The target was a bacterial cupin type-2 domain-containing protein: MSDSNWKVFVVDALRSQLDGAPVEYQEFLKVLALSCGIYHLAAGSTDMQSPHDEDEVYHVLSGRARMRLGDEERDVTPGTLLYVGATTDHSFFEIEEDMTLLVFFTGTAG

The starting antibody Fv, with its heavy (H:) and light (L:) chains each numbered sequentially, was: VH: QVQLQQSDAELVKPGASVKISCKASGYRFNLQNMHWAKQKPEQGLEWIGYIYPLNGDTKYNEKFKGKATLTADKSSSTAYMQLNSLTSEDSAVYFCKRNSNDHWGQGTTLTVSS VL: DIQMTQSPASLSVSVGETVTITCRASENVGIYLAWYQQKQGKSPQLLVYAAKFLADGVPSRFSGSGSGTQYSLKINSLQSEDFGSYYCQHSIKGRITFGGGTRLEIK

The two are predicted to dock like this:
């Protein structure tokens, strides 16, 4: 069976793959131009990120935390969308409620 | 495409140590937990533990604390499991696997000599 | 610690038959149950996650069901390629427990 040029995902099914590990990321799509995953951060856990070469977008599905973006900080709650450009320092911290997010990484032009 | 390539089969003496590798490709190695499991011939699977490669945090099955040590090398996208103080009970196929319900490596057979 | 009891341990069946494999947990495991198929000499492959969702590419003749402490994998209209071993798996907060396995042999 060949892959088609489209795929359909249901967020509730993606969430059902998560088992509540303190930090858990599960990639559900990888193509040349982008990758997508579902990300879980337990309350009180540490989000240890390093700058990386891809732009990324976070979509907060549930939870409550703060987000560090370079020298700035923002509260994040469900419905928050965050764009983070390549090489920008960022992390979630003060995770008050279990976080579940969609994450989209761009590919970089060659 | 996701690939987990494990190191070749090992034949070792009782009391020795061995280090099994699992080289990942086709995905973001740092972000996804790497689990390890043991399968003895004609027996079931046992979970050993996992490592979160980004920061090196580990969680172990209590039965394997002191027996197994999990590490990861982010620069080479490779996870490692070291098994210490080997006995014949350690003879098995060992698998790495991505996350709790995802892709598996091909397995590494360990034979502790008799 | 959670114990997973899988039955039967082995089964001989003919192509076209319907097979049910069960997995019983020592305590409530909710949705955190998966099923794997392992062909001889190969690594396990995910069939079902969260008790009932089929993994990508898995034929619809496979189905998972159950809740609480009792779960089943059903294979309708068995095909020759379904020969192999089957394992249930519970996972919670990153910890994994496997069932003892079921060896499915085709007559």
């Amino acid at each position: 069976m060949s892959d088609s040029n489209w795929k359909v995902f249901v967020v509730d099914a993606l969430r059902s793959q998560l088992d509540g590990a303190p930090v858990e990321y599960q990639e559900f799509l990888k193509v040349l131009a982008l990758s997508c995953g579902i990300y879980h951060l337990a309350a009180g856990s540490t989000d240890m990120q390093s700058p990386h070469d891809e732009d990324e977008v976070y979509h907060v599905l549930s939870g409550r935390a703060r987000m560090r973006l370079g020298d700035e900080e923002r509260d994040v709650t469900p419905g928050t969308l965050l764009y983070v450009g390549a090489t920008t320092d960022h992390s979630f911290f003060e995770i008050e409620e279990d976080m579940t997010l969609l994450v989209f990484f761009t590919g970089t032009a060659g | 495409q996701v690939q987990l390539q494990q190191s070749d089969a090992e034949l070792v003496k009782p009391g020795a140590s061995v280090k099994i590798s699992c080289k990942a490709s086709g995905y973001r190695f740092n972000l996804q937990n790497m689990h390890w499991a043991k399968q003895k011939p004609e027996q079931g699977l046992e979970w050993i533990g996992y490592i979160y490669p980004l920061n090196g945090d580990t969680k172990y099955n209590e039965k394997f604390k002191g027996k197994a040590t999990l590490t990861a090398d982010k620069s080479s996208s490779t996870a490692y499991m070291q098994l210490n103080s080997l006995t014949s009970e350690d003879s098995a196929v060992y698998f790495c696997k991505r996350n709790s319900n995802d892709h598996w490596g091909q397995g590494t057979t360990l034979t502790v000599s008799s | 610690d959670i114990q997973m009891t899988q039955s039967p341990a082995s089964l001989s069946v003919s192509v076209g038959e319907t097979v049910t494999i069960t997995c019983r947990a020592s305590e409530n495991v909710g949705i955190y149950l998966a099923w794997y198929q392992q062909k001889q000499g190969k690594s396990p492959q995910l069939l079902v996650y969260a008790a009932k969702f089929l993994a990508d590419g898995v034929p619809s003749r496979f189905s998972g069901s159950g809740s609480g402490t009792q779960y089943s994998l059903k294979i309708n209209s068995l095909q020759s390629e379904d020969f192999g071993s089957y394992y249930c798996q519970h996972s919670i907060k990153g910890r994994i427990t496997f069932g003892g396995g079921t060896r499915l042999e085709i007559k």

Every structure and binding effect described here was computed, and none was measured.

## Variant 1: Positive charges in CDR-L3

Lysine in place of L:Ile92 and arginine in place of L:Gly94 made a variant inferior by the score to the starting design, our first template. The glycine's backbone had hydrogen-bonded to target Asp19. The arginine lay against Asp19 and bonded to the Gly20 backbone, while the lysine found no lasting partner. The antibody shifted, and H:Arg28 lost its salt bridge to target Glu54. The template stayed.

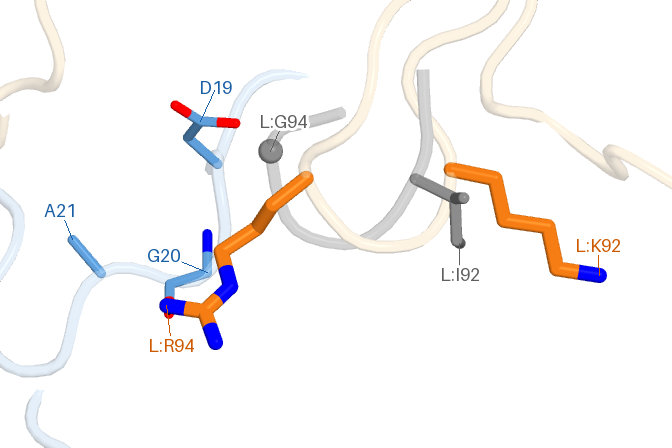
Arginine in place of L:Gly94 and lysine in place of L:Ile92 near target Asp19 and Gly20, with old side chains gray, new ones orange and target residues blue. Only one of the repeated predictions is pictured each time, with dashes for its possible hydrogen bonds; the text goes by what most predictions agree on, which may be fewer bonds.

## Variant 2: A charge reversal

With glutamate in place of H:Arg28 and threonine in place of L:Ala50, the variant was far inferior by the score and was dropped. It could not be placed reliably on the target, so there were no new contacts to read. The arginine had touched target Phe105 and bonded to Ser35 and Glu54. An acid there might have repelled Glu54, though the threonine could also have contributed.

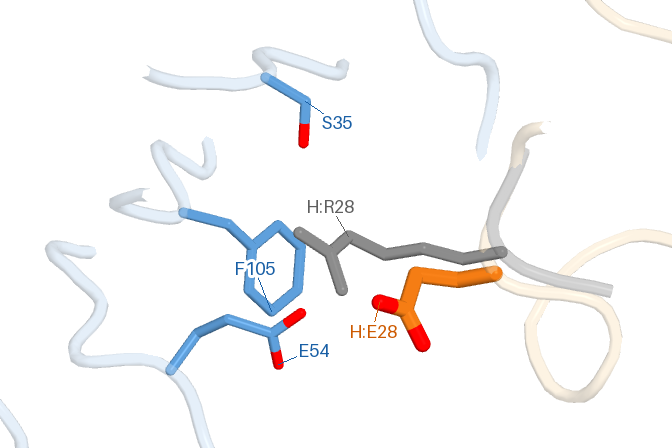
Glutamate in place of H:Arg28, laid onto the template's pose beside target Ser35, Glu54 and Phe105.

## Variant 3: Three loops at once

Next came phenylalanine in place of H:Asn101, asparagine in place of L:Asp56 and lysine in place of L:Ser91, a combination superior by the score. In a shifted pose, the phenylalanine rested on Leu14 and Gln17 of the target helix, which its predecessor had only grazed. L:Asn56 newly reached target Lys7, Phe9 and the Val8 backbone. L:Lys91 turned a simple contact with target Asp19 into a salt bridge and bonded to the Gln17 backbone.

Both hydrophobic burial and charge pairing plausibly helped. All three edits entered the template.

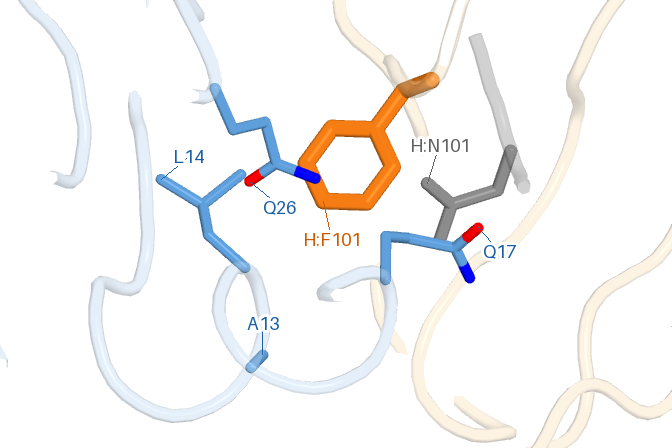
Phenylalanine in place of H:Asn101, with target Leu14, Gln17 and Gln26.

## Variant 4: A serine and a glutamate

Serine in place of H:Leu31, with glutamate in place of H:Arg98, proved inferior by the score. The serine kept the backbone hydrogen bond to target Tyr25 but gave up the leucine's packing against Val23 and Tyr25. The arginine had brushed target Glu27, whereas the glutamate held no contact. Lost packing or an acid near an acid might have been responsible, and neither edit was kept.

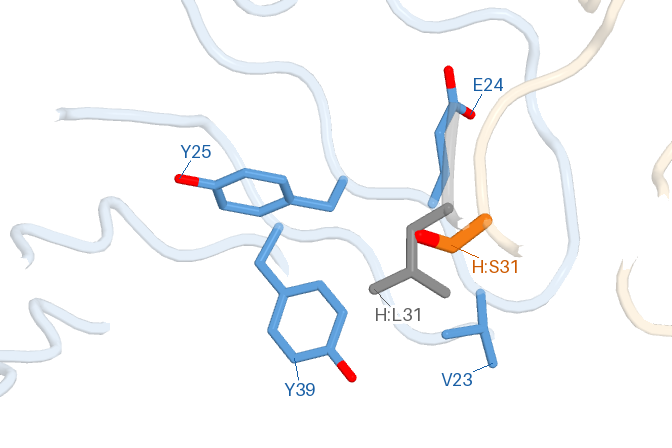
Serine in place of H:Leu31, beside target Val23 and Tyr25.

## Variant 5: Across CDR-H1 and CDR-H2

Asparagine in place of H:Leu31, leucine in place of H:Asn33 and tryptophan in place of H:Asp57 left the score about level. H:Asn31 held on to target Tyr25 but not Val23. H:Leu33 traded a hydrogen bond to target Asp19 for packing against Asp19, Ala21 and Glu24, and the tryptophan reached Pro22. Meanwhile H:Asn99 lost its bonds to target Gln17 and Asp19. Gains and losses seemed to cancel, and the template stood.

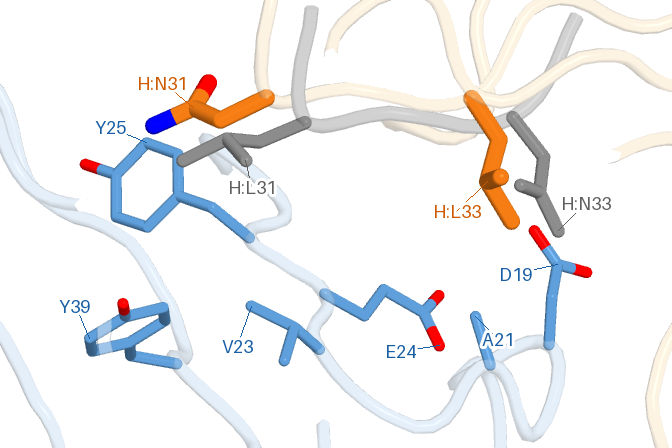
Leucine in place of H:Asn33 and asparagine in place of H:Leu31, with target Asp19, Ala21, Glu24 and Tyr25.

## Variant 6: Within CDR-L2

Tyrosine in place of L:Phe53 and aspartate in place of L:Asn56 roughly tied with the template by the score. Either ring lay against target Val10 and Ala13. The aspartate gave up target Val8 and Phe9 but formed a salt bridge with Lys7, perhaps an even exchange. Neither edit went forward.

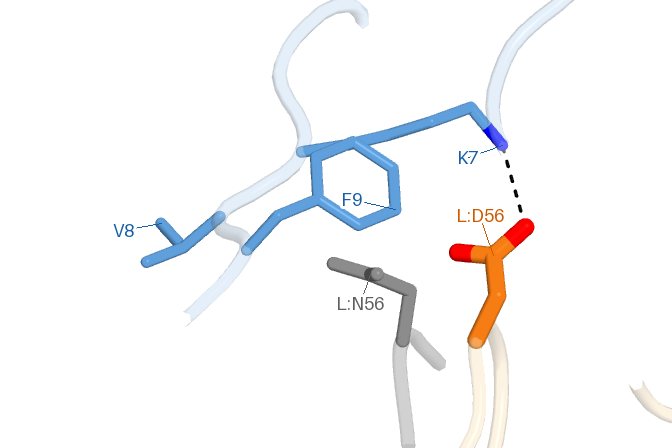
Aspartate in place of L:Asn56, near target Lys7, Val8 and Phe9.

## Variant 7: Two lysines

The variant with lysine in place of both H:Leu31 and H:Tyr52 was far inferior by the score. H:Lys31 still touched target Tyr25 but lost the backbone bond to it and the contact with Val23. H:Lys52 kept a bond to the target's Val23 backbone but no longer covered Ala21. Charges probably suited this largely nonpolar patch poorly, and both were discarded.

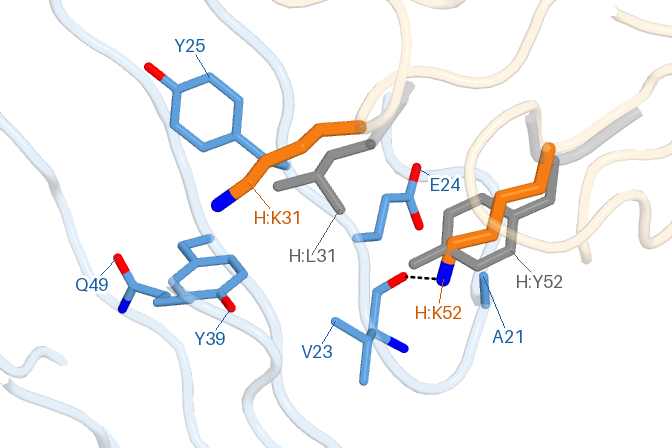
Lysine in place of H:Leu31 and H:Tyr52, with target Ala21, Val23 and Tyr25.

## Variant 8: CDR-H1 and CDR-H3

Lysine in place of H:Gly26 and serine in place of H:Asn99 made little difference to the score. H:26 bonded to target Lys30 through its backbone, which either residue could supply. The serine kept a hydrogen bond to target Asp19 and exchanged those to Gln17 and Glu24 for one to Gln26. The template was unchanged.

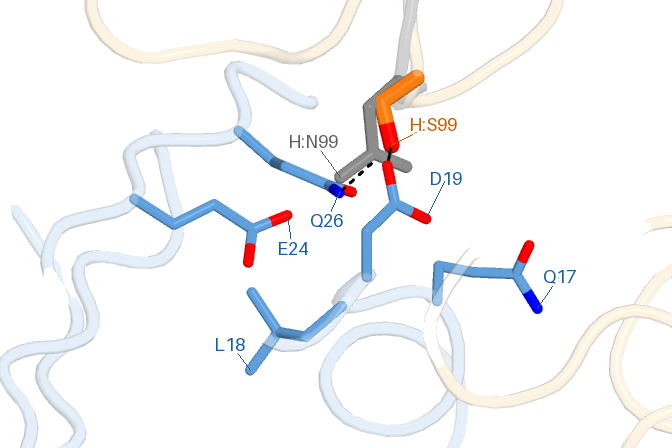
Serine in place of H:Asn99, among target Gln17, Asp19, Glu24 and Gln26.

## Variant 9: Two light-chain loops

Lysine in place of L:Asn56, paired with leucine in place of L:Gly94, came out inferior by the score. The lysine lost target Val8 and Phe9 and touched only Lys7, a like charge. The leucine merely skimmed target Asp19 and Gly20. Farther away, H:Tyr52 let go of target Ala21 and Val23, so the cost may have been spread across the interface. Both edits were dropped.

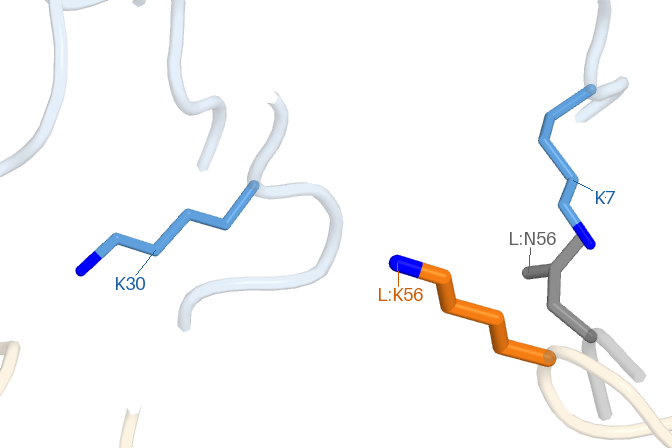
Lysine in place of L:Asn56, with target Lys7 and Lys30.

## Variant 10: H:31 and H:52 again

Asparagine in place of H:Leu31 and leucine in place of H:Tyr52 gave a variant superior by the score. The asparagine retained both packing and a backbone bond with target Tyr25, while the leucine lost Ala21 and only grazed Val23. Elsewhere H:Gln32 gained a bond to the target's Glu27 backbone and H:Tyr50 met Asp19, but H:Asn99 lost hydrogen bonds. These contacts did not clearly explain the gain. Both edits joined the template.

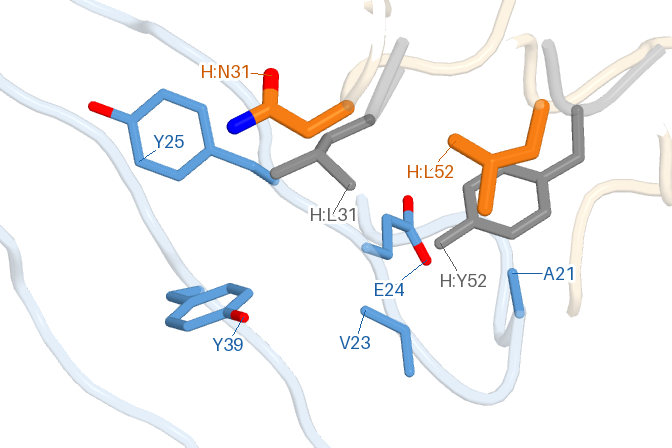
Asparagine in place of H:Leu31 and leucine in place of H:Tyr52, near target Ala21, Val23 and Tyr25.

## Variant 11: Smaller side chains in CDR-H1

With leucine in place of H:Tyr27 and serine in place of H:Asn33, the result was inferior by the score. The serine bonded to target Asp19 as the asparagine had. The tyrosine had only brushed target Glu27 and Lys30, and the leucine still brushed Glu27. Such small contact changes left the decline unexplained, and the template stayed.

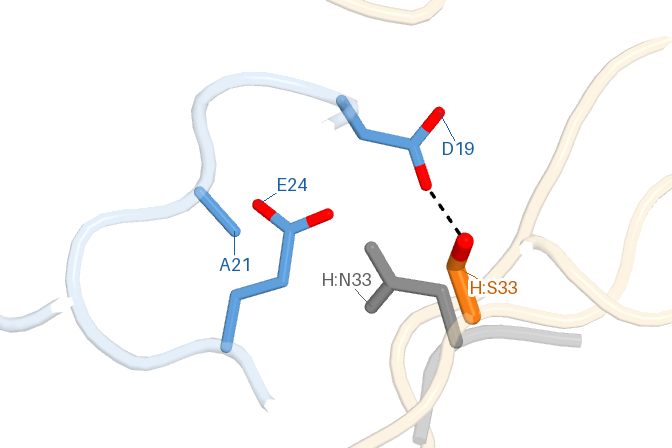
Serine in place of H:Asn33, with target Asp19, Ala21 and Glu24.

## Variant 12: A leucine and a tyrosine

Leucine in place of H:Asn33 returned alongside tyrosine in place of H:Leu54, and the pair was superior by the score. H:Leu33 again exchanged a hydrogen bond for packing across target Asp19, Ala21 and Glu24. The tyrosine kept the contact with target Met48 and extended to Gln49, bonding to its backbone. H:Asn31 also moved from target Tyr25 to Met48.

A ring tipped with a hydroxyl plausibly suited this target loop by offering both packing and a hydrogen bond, though neither edit was tested alone. Both were carried into the template.

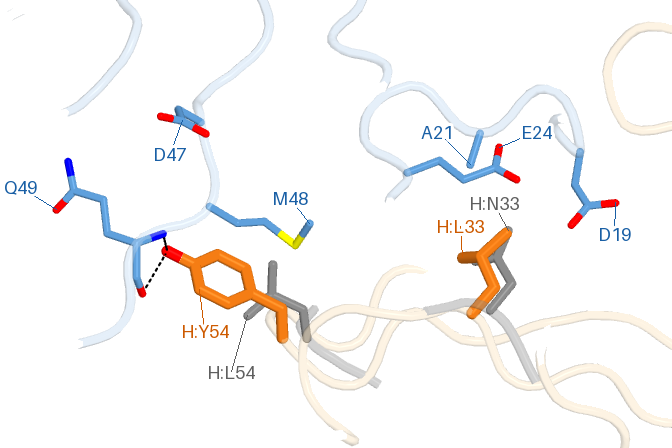
Leucine in place of H:Asn33 and tyrosine in place of H:Leu54, with target Asp19, Ala21, Glu24, Met48 and Gln49.

## Variant 13: Moving a positive charge

Arginine in place of H:Leu33 and serine in place of L:Lys91 were together far inferior by the score. The arginine formed salt bridges with target Asp19 and Glu24. The serine hydrogen-bonded to Asp19 but lacked the lysine's salt bridge and its hold on Gln17, and H:His35 lost Asp19 too. New charge pairs apparently could not replace the old arrangement, so the template stood.

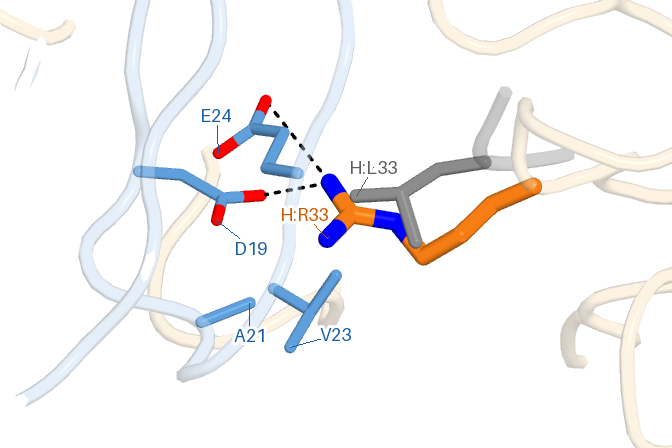
Arginine in place of H:Leu33, beside target Asp19 and Glu24.

## Variant 14: Three heavy-chain rings

Asparagine in place of H:His35, arginine in place of H:Tyr50 and alanine in place of H:Tyr54 produced a variant far inferior by the score. The arginine swapped packing on target Ala21 for a salt bridge with Asp19. However, H:Asn35 no longer held Asp19, and H:Ala54 lost target Met48 and Gln49, probably because the smaller side chains fell short. None was kept.

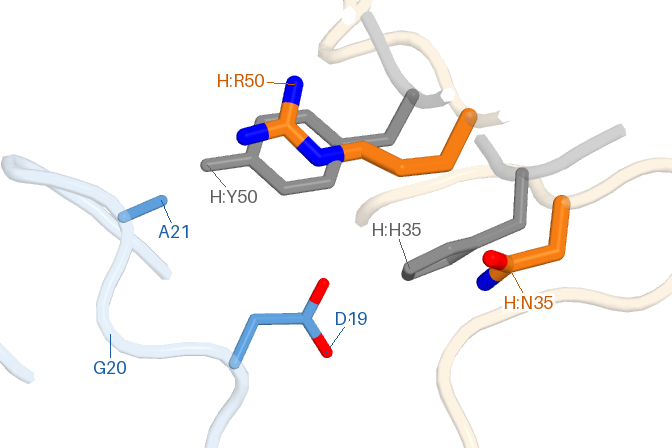
Arginine in place of H:Tyr50 and asparagine in place of H:His35, near target Asp19 and Ala21.

## Variant 15: A glutamine and a methionine

Glutamine in place of H:Arg28, with methionine in place of H:Tyr50, was inferior by the score. The methionine kept target Ala21 and added Asp19, but the glutamine lost both the packing on His52 and the salt bridge to Glu54. The missing charge pair seemed the likelier cause, consistent with variant 2. The template remained.

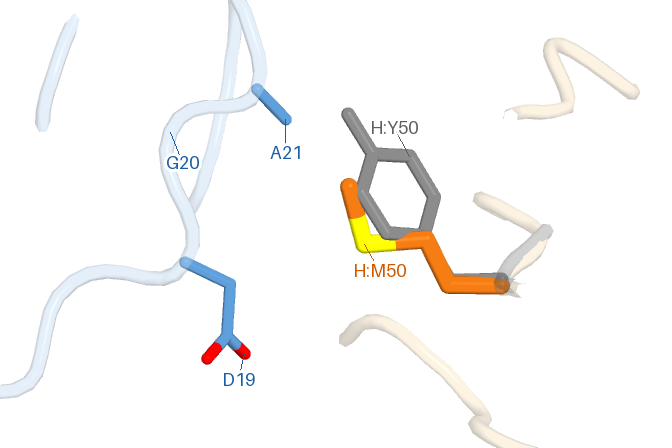
Methionine in place of H:Tyr50, with target Asp19 and Ala21.

## Variant 16: H:33 and H:54 again

Aspartate in place of H:Leu33 and leucine in place of H:Tyr54 proved far inferior by the score and were not kept. The aspartate sat close to target Asp19 and Glu24, where like charges presumably repelled. The leucine lost target Met48 and Gln49 and only skimmed Val23.

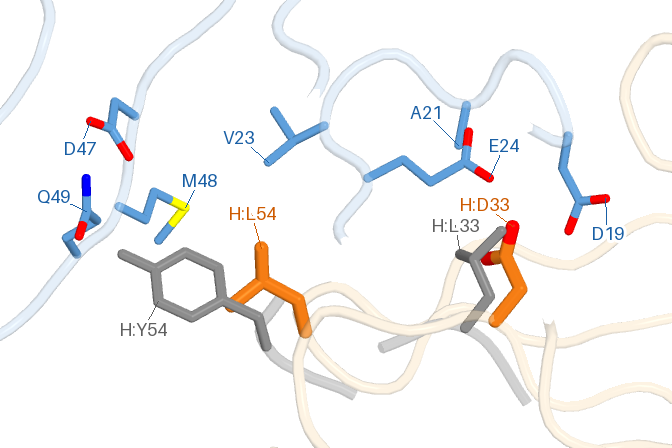
Aspartate in place of H:Leu33 and leucine in place of H:Tyr54, with target Asp19, Glu24, Met48 and Gln49.

## What the predictions favored

The best design was variant 12, which also carried the edits of variants 3 and 10. It had a confidently predicted interface and was far superior to the start by the score.

Its sequence was: VH: QVQLQQSDAELVKPGASVKISCKASGYRFNNQLMHWAKQKPEQGLEWIGYILPYNGDTKYNEKFKGKATLTADKSSSTAYMQLNSLTSEDSAVYFCKRNSFDHWGQGTTLTVSS VL: DIQMTQSPASLSVSVGETVTITCRASENVGIYLAWYQQKQGKSPQLLVYAAKFLANGVPSRFSGSGSGTQYSLKINSLQSEDFGSYYCQHKIKGRITFGGGTRLEIK

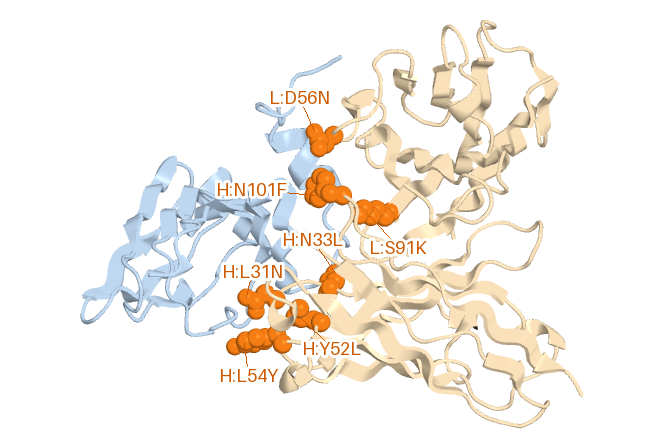
The whole final complex, with the target pale blue, the binder pale orange and side chains that differ from the start as orange spheres.

The predictions favored a binder that surrounded target Asp19 with mixed chemistry: a lysine at L:91 for the salt bridge, a histidine at H:35 for a hydrogen bond, a leucine at H:33 for packing and a glycine at L:94 offering its backbone. They favored aromatic rings at H:101, L:49 and L:53 against the target helix, and a tyrosine at H:54 against Met48 and Gln49. Uncharged H:Asn31 and H:Leu52 also met Met48, while an arginine at H:28 paired with target Glu54.

Because edits always came in groups, each preference remained an inference. With that caution, the predictions argued against either charge at H:33, lysines at H:31 and H:52, bulk at L:94, smaller side chains at H:35 and H:54, and removing H:Arg28. Nor did they reward a new salt bridge to target Asp19 when established packing and hydrogen bonds were lost along the way.